# Fitting a nanobody to a TetR family regulator

The target, a TetR family transcriptional regulator: MTAKRGRPRNMETQNAILAAAYELLLEHGFAAITVEKIAERAQVSKATIYKWWPNKGAVIMDGYMSAMTARLPVPDTGSVFEDVRIHASNMIQFLTSQDGKAITEIIGEGQSDPGLAVEYRTRYIQPRRREAWGIIEKGVTRGELKSDLDIGLCIDMIYGPVFYRMLVTGEPMDPEFVQRLLDSLFAGIKSK

The starting binder, a nanobody: QVQLVESGGGLVQAGGSLRLSCAASGNIFIIQSMGWYRQTPGSQRELVATIGNAFGKFAGNTNYVDSVKGRFTISGDNAKNTVYLQMSSLKPEDTAVYYCNLRSYDIEEGFYYDYWGQGTQVTVSS

Structure prediction before any mutation:
Amino acid sequence: MTAKRGRPRNMETQNAILAAAYELLLEHGFAAITVEKIAERAQVSKATIYKWWPNKGAVIMDGYMSAMTARLPVPDTGSVFEDVRIHASNMIQFLTSQDGKAITEIIGEGQSDPGLAVEYRTRYIQPRRREAWGIIEKGVTRGELKSDLDIGLCIDMIYGPVFYRMLVTGEPMDPEFVQRLLDSLFAGIKSK
Amino acid sequence: QVQLVESGGGLVQAGGSLRLSCAASGNIFIIQSMGWYRQTPGSQRELVATIGNAFGKFAGNTNYVDSVKGRFTISGDNAKNTVYLQMSSLKPEDTAVYYCNLRSYDIEEGFYYDYWGQGTQVTVSS
């Protein structure tokens, strides 16, 4: 079979593998999953999985990302404040849901597993940061934000407290928290 | 190559309804979401609605810009890789070119790609 990227049959097989990985993540947690169990659930060989994913961290992260679909749209309302509020609120809603809370275990496992840390940084963190980066850049371009911002630091200041509460303190992340966080940050980064 | 084909635009009286459709075809990897954006001359493209796709199914969250909530509904047909935007109670301010968007994830390269349709004109007369 001459391989071409993105063939319909490949996409169906890829989706079945990702669904299996995600279902197993929800059922048993990250530590209990093996590529063999994913292959069995998806009714494929391990070799089929390894065509696209080098390890279980990679396939589980891509399954997790597929489950996040559309819960994290990139807003474009014309206001950087509103766009960041929507983006952060949608992320918090997903992270606190049954579908999204597994990420805390994966991050925890990644503290002692550098290969897993690479996978969640590449497949989850980096794409999320690119979305936020684009929102902030538009705010700078439109004159809503200071022109000399360290955009990466701004993103860290928006989302750092979310992960701190989720991974460390356990404190709630209700809409009042999001509002107070963003009000404080924007007082420091707004133009004039 | 991914192709997005929009249809269903046209001229309609204020208060009327239209249904846009967007069919996706080609070498599509993992679909993350599909949606509708709109643009008037001299303005940036504005999000209208999105629908999530998980594991090949349009069963994810729907999201709308505030100005269309309660009037527009986005839905998907898994078998056809097609999304629809049902627009009702149309207002002259809804006049714009409507673009279909597909966001995909290329698992081999680890990147997200956005694909856009050619656009379909919606004109709402008073």

The site is mostly helical, with a loop around target Pro73. The binder's CDR1 lies near Leu18 and Thr69, its CDR2 near Tyr22 and Ser66, and its CDR3 near Trp52, Asp62 and Glu131. Numbering is sequential along each chain, not an antibody scheme.

All structures and effects here are computed, not measured. Each mutant is built on the best design so far and compared with it.

## CDR2 and the target's helices

Assume A54N+F55Y were introduced. Is binding predicted to drop? Yes, sharply. Binder Ala54 grazes target Ser66 and Ala67, while Phe55 nestles among Leu18, Ala19, Tyr22, Gly63, Ser66 and Ala67. The mutant has no reliable pose. Added polar groups may suit this largely nonpolar patch poorly, but either edit could be responsible.

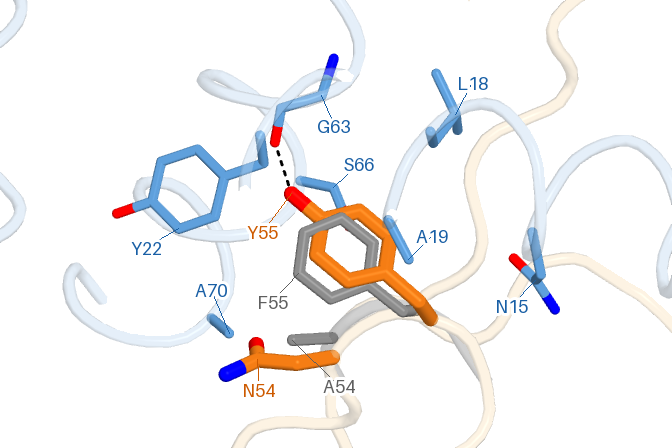
F55Y and A54N near target Leu18, Tyr22 and Ser66, with old side chains gray, new ones orange and target residues blue. Throughout, dashed lines are the polar contacts of just the one model drawn; the text follows the consensus of the predictions, so the two can differ.

Is F55N worth making? Probably not; predicted binding falls steeply. The model can no longer place the binder with confidence. Asparagine is small and polar, and likely cannot replace the ring's broad contact with target Leu18 and Tyr22.

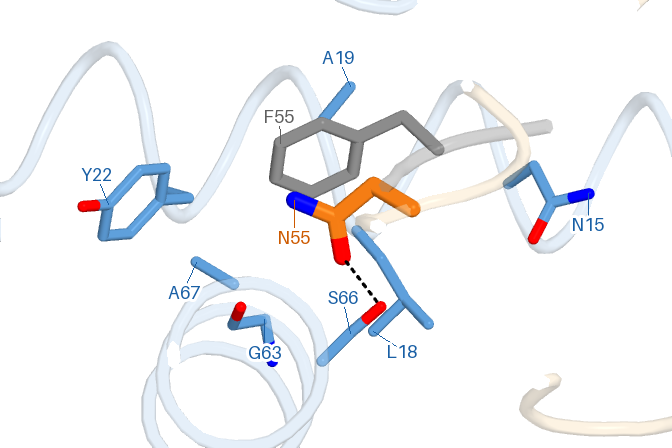
F55N beside target Leu18, Ala19 and Tyr22.

Does T50D+G56S retain less predicted affinity than the best design so far? Yes, far less. Binder Thr50 only brushes target Pro73, as Gly56 does Asn15. With no dependable new pose, those light contacts leave the loss unexplained.

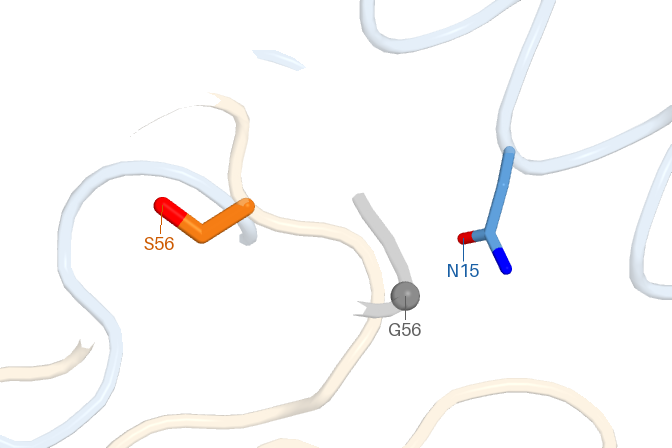
G56S near target Asn15, with the mutant laid onto the earlier pose.

Suppose we introduce I31V+A54P. Is binding predicted to drop? Yes, by a lot. Binder Ile31 lightly touches target Thr69, and Ala54 sits next to the well-packed Phe55. The mutant's placement is uncertain. Proline might distort CDR2, though its effect isn't isolated.

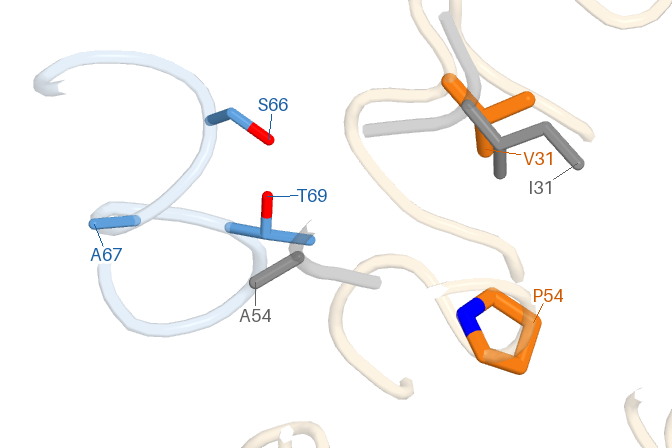
A54P and I31V near target Ser66, Ala67 and Thr69, laid onto the earlier pose.

## CDR1 and the neighboring loops

Is G26A a useful edit? Probably not; binding is predicted to fall. Binder Gly26 just skims target Gly6, and no trustworthy pose emerges with alanine. The loop may need glycine's flexibility, but the contacts don't say.

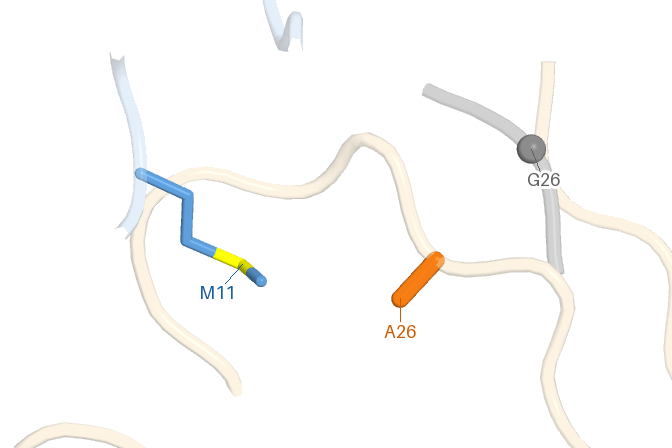
G26A near target Met11, laid onto the earlier pose.

Does G26N+G52S hold less predicted affinity? Yes, much less. Binder Gly52 lies lightly against target Thr69 and Ala70, where a side chain might be crowded. Two glycines go at once and the pose is unresolved, so the cause stays open.

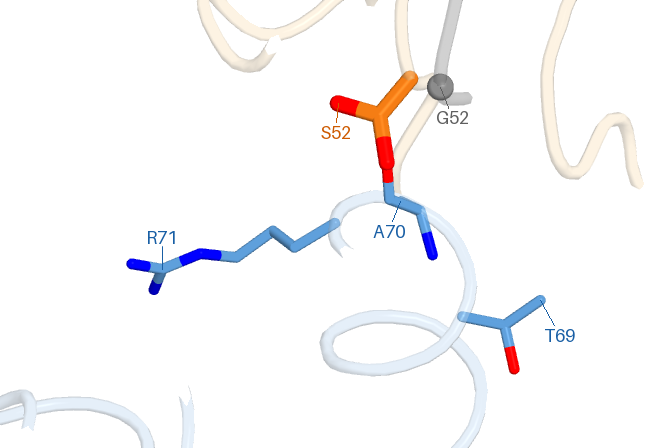
G52S beside target Thr69, Ala70 and Arg71.

Assume I28V+F29D+Q32N were made. Is binding expected to weaken? Yes, it is. Binder Ile28 and Phe29 graze target Met11, and Gln32 rests on Thr69. All three side chains shrink, perhaps costing contact, but the model offers no firm pose to check.

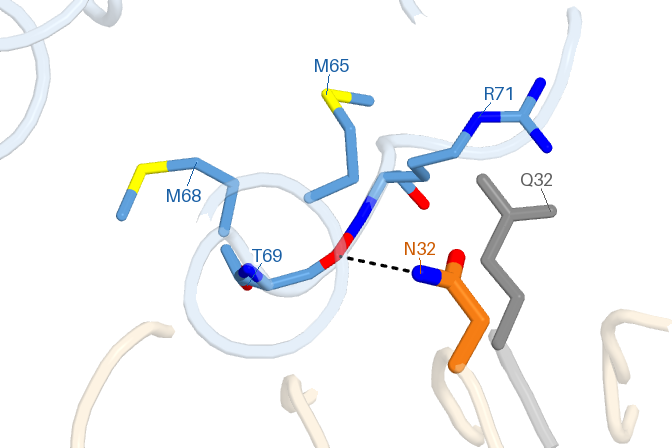
Q32N near target Met65, Met68, Thr69 and Arg71.

## CDR3 and the tryptophan pair

What about I107R: is it worth it? Probably not; predicted binding declines. Binder Ile107 leans on target Gln14, Trp52 and Trp53, and the mutant finds no convincing pose. Arginine can stack on tryptophan, but this spot seems to prefer a compact, nonpolar group.

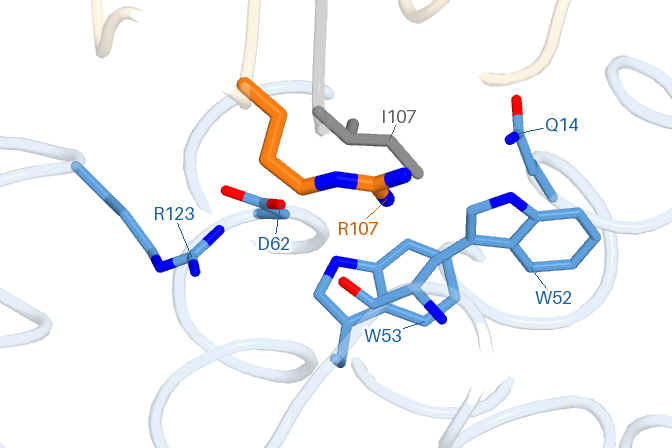
I107R near target Trp52, Trp53 and Asp62, laid onto the earlier pose.

Does G52D+Y105W+I107R retain less predicted affinity? Yes, far less, and its pose is uncertain. Binder Tyr105 hydrogen-bonds to target Asp62, and tryptophan lacks its hydroxyl. Aspartate also brings a charge near target Ala70. The loss exceeds that of I107R alone, suggesting that at least one of the other edits hurts too.

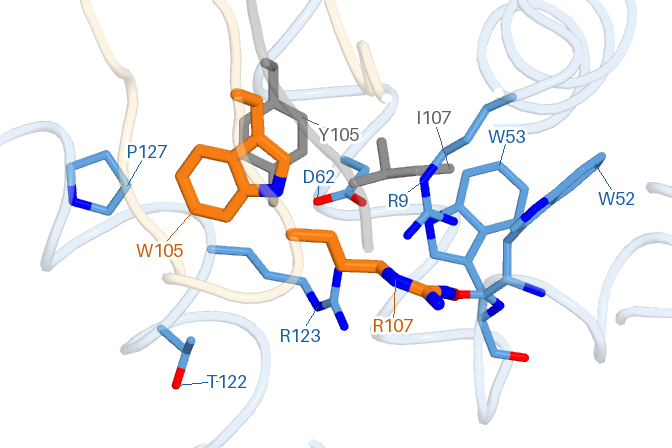
I107R and Y105W near target Trp52, Trp53, Asp62 and Arg123.

## CDR2 and the stretch from Ser66 to Pro73

Say A54G were introduced. Is binding predicted to drop? Yes, it falls, and the pose becomes unreliable. Binder Ala54's methyl only grazes target Ser66 and Ala67, but removing it may loosen the loop that presents Phe55.

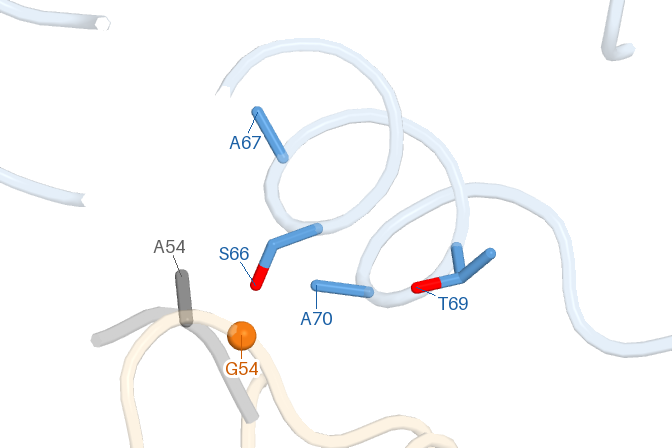
A54G beside target Ser66, Ala67 and Ala70.

Is T50F worth a try? Probably, yes; a large gain in binding is predicted. Where binder Thr50 scarcely reaches target Pro73, phenylalanine lies against Ala70, Leu72 and Pro73. The ring plausibly covers nonpolar surface that threonine leaves bare.

The pose shifts, costing binder Asn27 its packing on target Gly6 and Phe55 its backbone hydrogen bond to Ser66. Even so, T50F is carried forward.

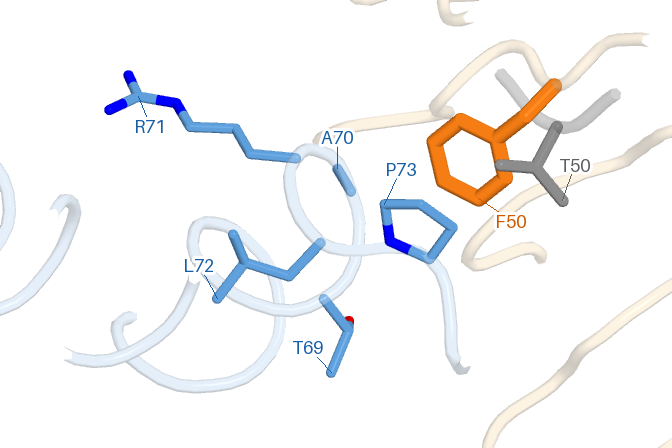
T50F beside target Ala70, Arg71, Leu72 and Pro73.

## The CDR1 and CDR3 flanks

Does N27V+I28M+Y105L keep less predicted affinity than the T50F design? Yes, it keeps less. In the shifted pose, binder Asn27 hydrogen-bonds to target Arg7, whereas valine merely brushes Met11. Binder Met28 gains packing on Arg7, but Leu105 loses tyrosine's hydrogen bond and packing with Asp62, and Tyr112 leaves target Met65. The lost hydrogen bonds may outweigh the new contact.

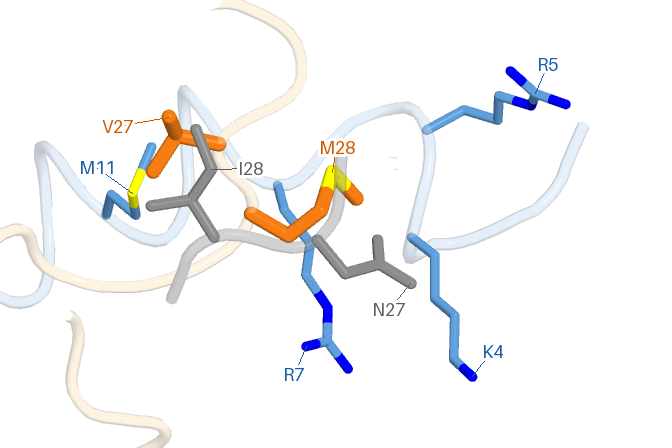
I28M and N27V near target Arg5, Arg7 and Met11.

Assume F29R+Q32L+G110R were added. Is binding predicted to drop? No, it's predicted to rise, and all three edits stay. Binder Leu32 trades glutamine's hydrogen bond to target Thr69 for packing on Ser66 and Thr69. Arg29, like the phenylalanine before it, only grazes Met11.

Binder Gly110 hardly touches target Arg130, while Arg110 hydrogen-bonds to Thr122 and rests on Arg123 despite their like charges. Binder Glu108 gains a hydrogen bond to Trp52, and Phe111 loses its packing on Arg130. The added contact probably helps, though no single edit can claim the gain.

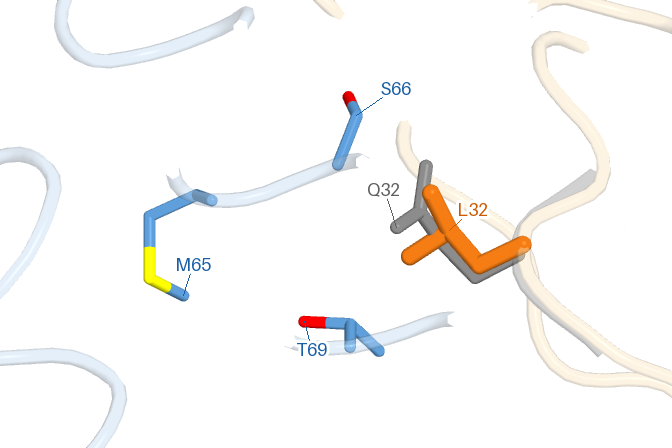
Q32L beside target Met65, Ser66 and Thr69.

## Across the central face

Is G26N+F50I worth making? Probably not; predicted binding plunges. Binder position 26 makes no lasting target contact with either residue. Phe50 now spans target Ala70, Arg71, Leu72 and Pro73, but isoleucine reaches only Pro73. That smaller footprint is the likelier cause, although G26N could affect loop shape.

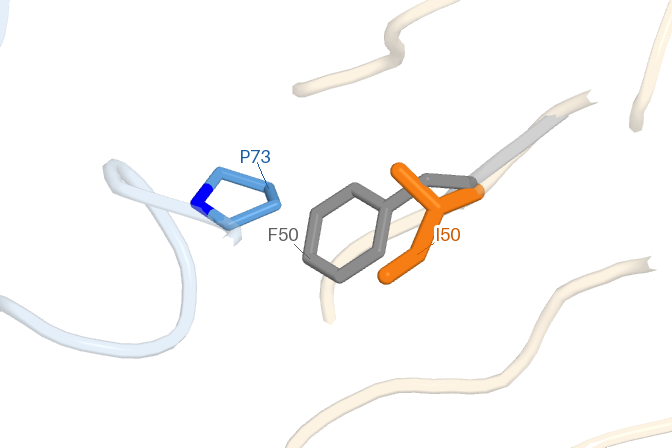
F50I near target Pro73, with the old binder laid onto the new pose.

Does R103K+I107F+R110Y retain less predicted affinity? Yes, much less. Binder Arg103 forms a salt bridge with target Glu131, while the shorter lysine holds no stable contact. Phe107 touches the same three target residues as isoleucine. Tyr110 packs on Thr122 and Arg123, moving the hydrogen bond to Arg123 and removing the like-charge pairing. The broken salt bridge is the leading suspect, though it isn't tested alone.

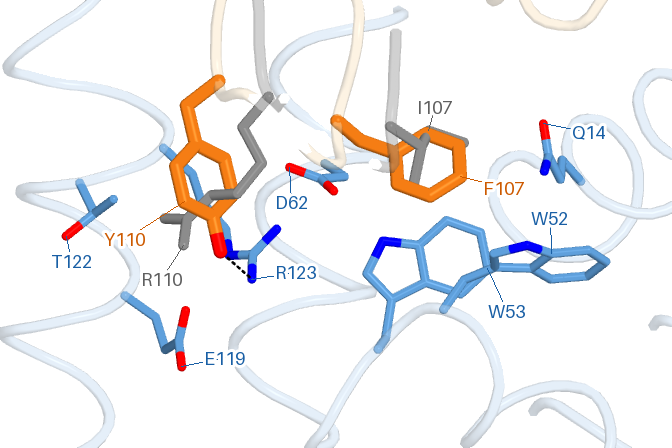
I107F and R110Y near target Trp52, Trp53, Thr122 and Arg123.

Suppose I30L+I107V were introduced. Is binding predicted to drop? No, it's predicted to improve, and both edits are kept. Binder Ile30 packs on target Met11, and leucine reaches Gln14 as well. The smaller Val107 still contacts Gln14, Trp52 and Trp53, while binder Arg29 settles onto Met11. A closer fit of CDR1 may explain the gain, but the two edits aren't separated.

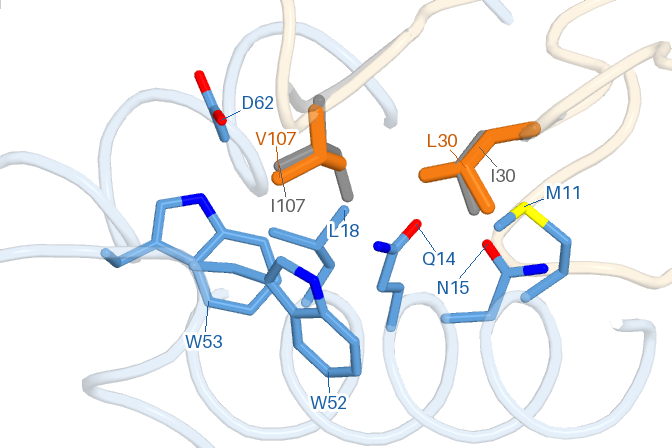
I107V and I30L near target Met11, Gln14, Trp52 and Trp53.

Is F55S worth it? Probably not; binding is predicted to fall sharply. Binder Phe55 still fills the patch around target Leu18, Tyr22 and Ala67, whereas serine only skims Asn15, Ala19 and Glu23. As with asparagine, a small polar group seems unable to stand in for the ring.

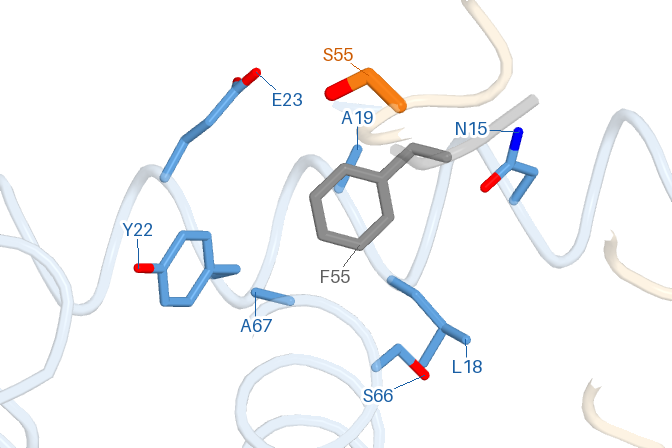
F55S near target Asn15, Ala19, Tyr22 and Glu23.

## What this target wants from a binder

The best design overall carries F29R+I30L+Q32L+T50F+I107V+G110R. It is predicted to bind far better than the starting nanobody, with a confidently modelled interface.

Its sequence: QVQLVESGGGLVQAGGSLRLSCAASGNIRLILSMGWYRQTPGSQRELVAFIGNAFGKFAGNTNYVDSVKGRFTISGDNAKNTVYLQMSSLKPEDTAVYYCNLRSYDVEERFYYDYWGQGTQVTVSS

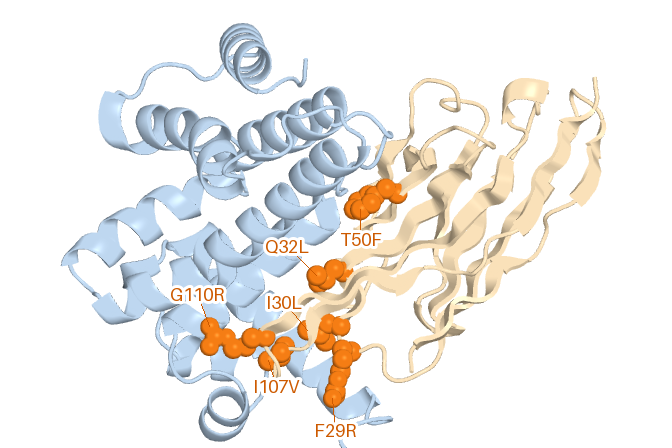
The final complex, with the target pale blue, the binder pale orange and side chains that differ from the start as orange spheres.

Above all, the predictions favor two phenylalanines in CDR2. Binder Phe55 covers the helical patch around target Leu18 and Tyr22, and Phe50 covers Ala70 through Pro73. These have the firmest evidence, since each position is tested by a lone edit.

In CDR3, they favor a compact nonpolar residue at binder position 107 against the tryptophan pair, Tyr105 bonding to target Asp62, and Arg103 pairing with Glu131. Binder Leu30 on target Met11 and Gln14, Leu32 on Ser66 and Thr69, and Arg110 at Thr122 extend the interface. Apart from position 107, these preferences rest on combined edits.

The predictions argue against small polar residues at binder position 55, arginine at 107, glycine at 54 and alanine at 26. More tentatively, they discourage replacing Gly52 or shrinking Phe50. Even a residue that hardly meets the target may be holding a loop in shape.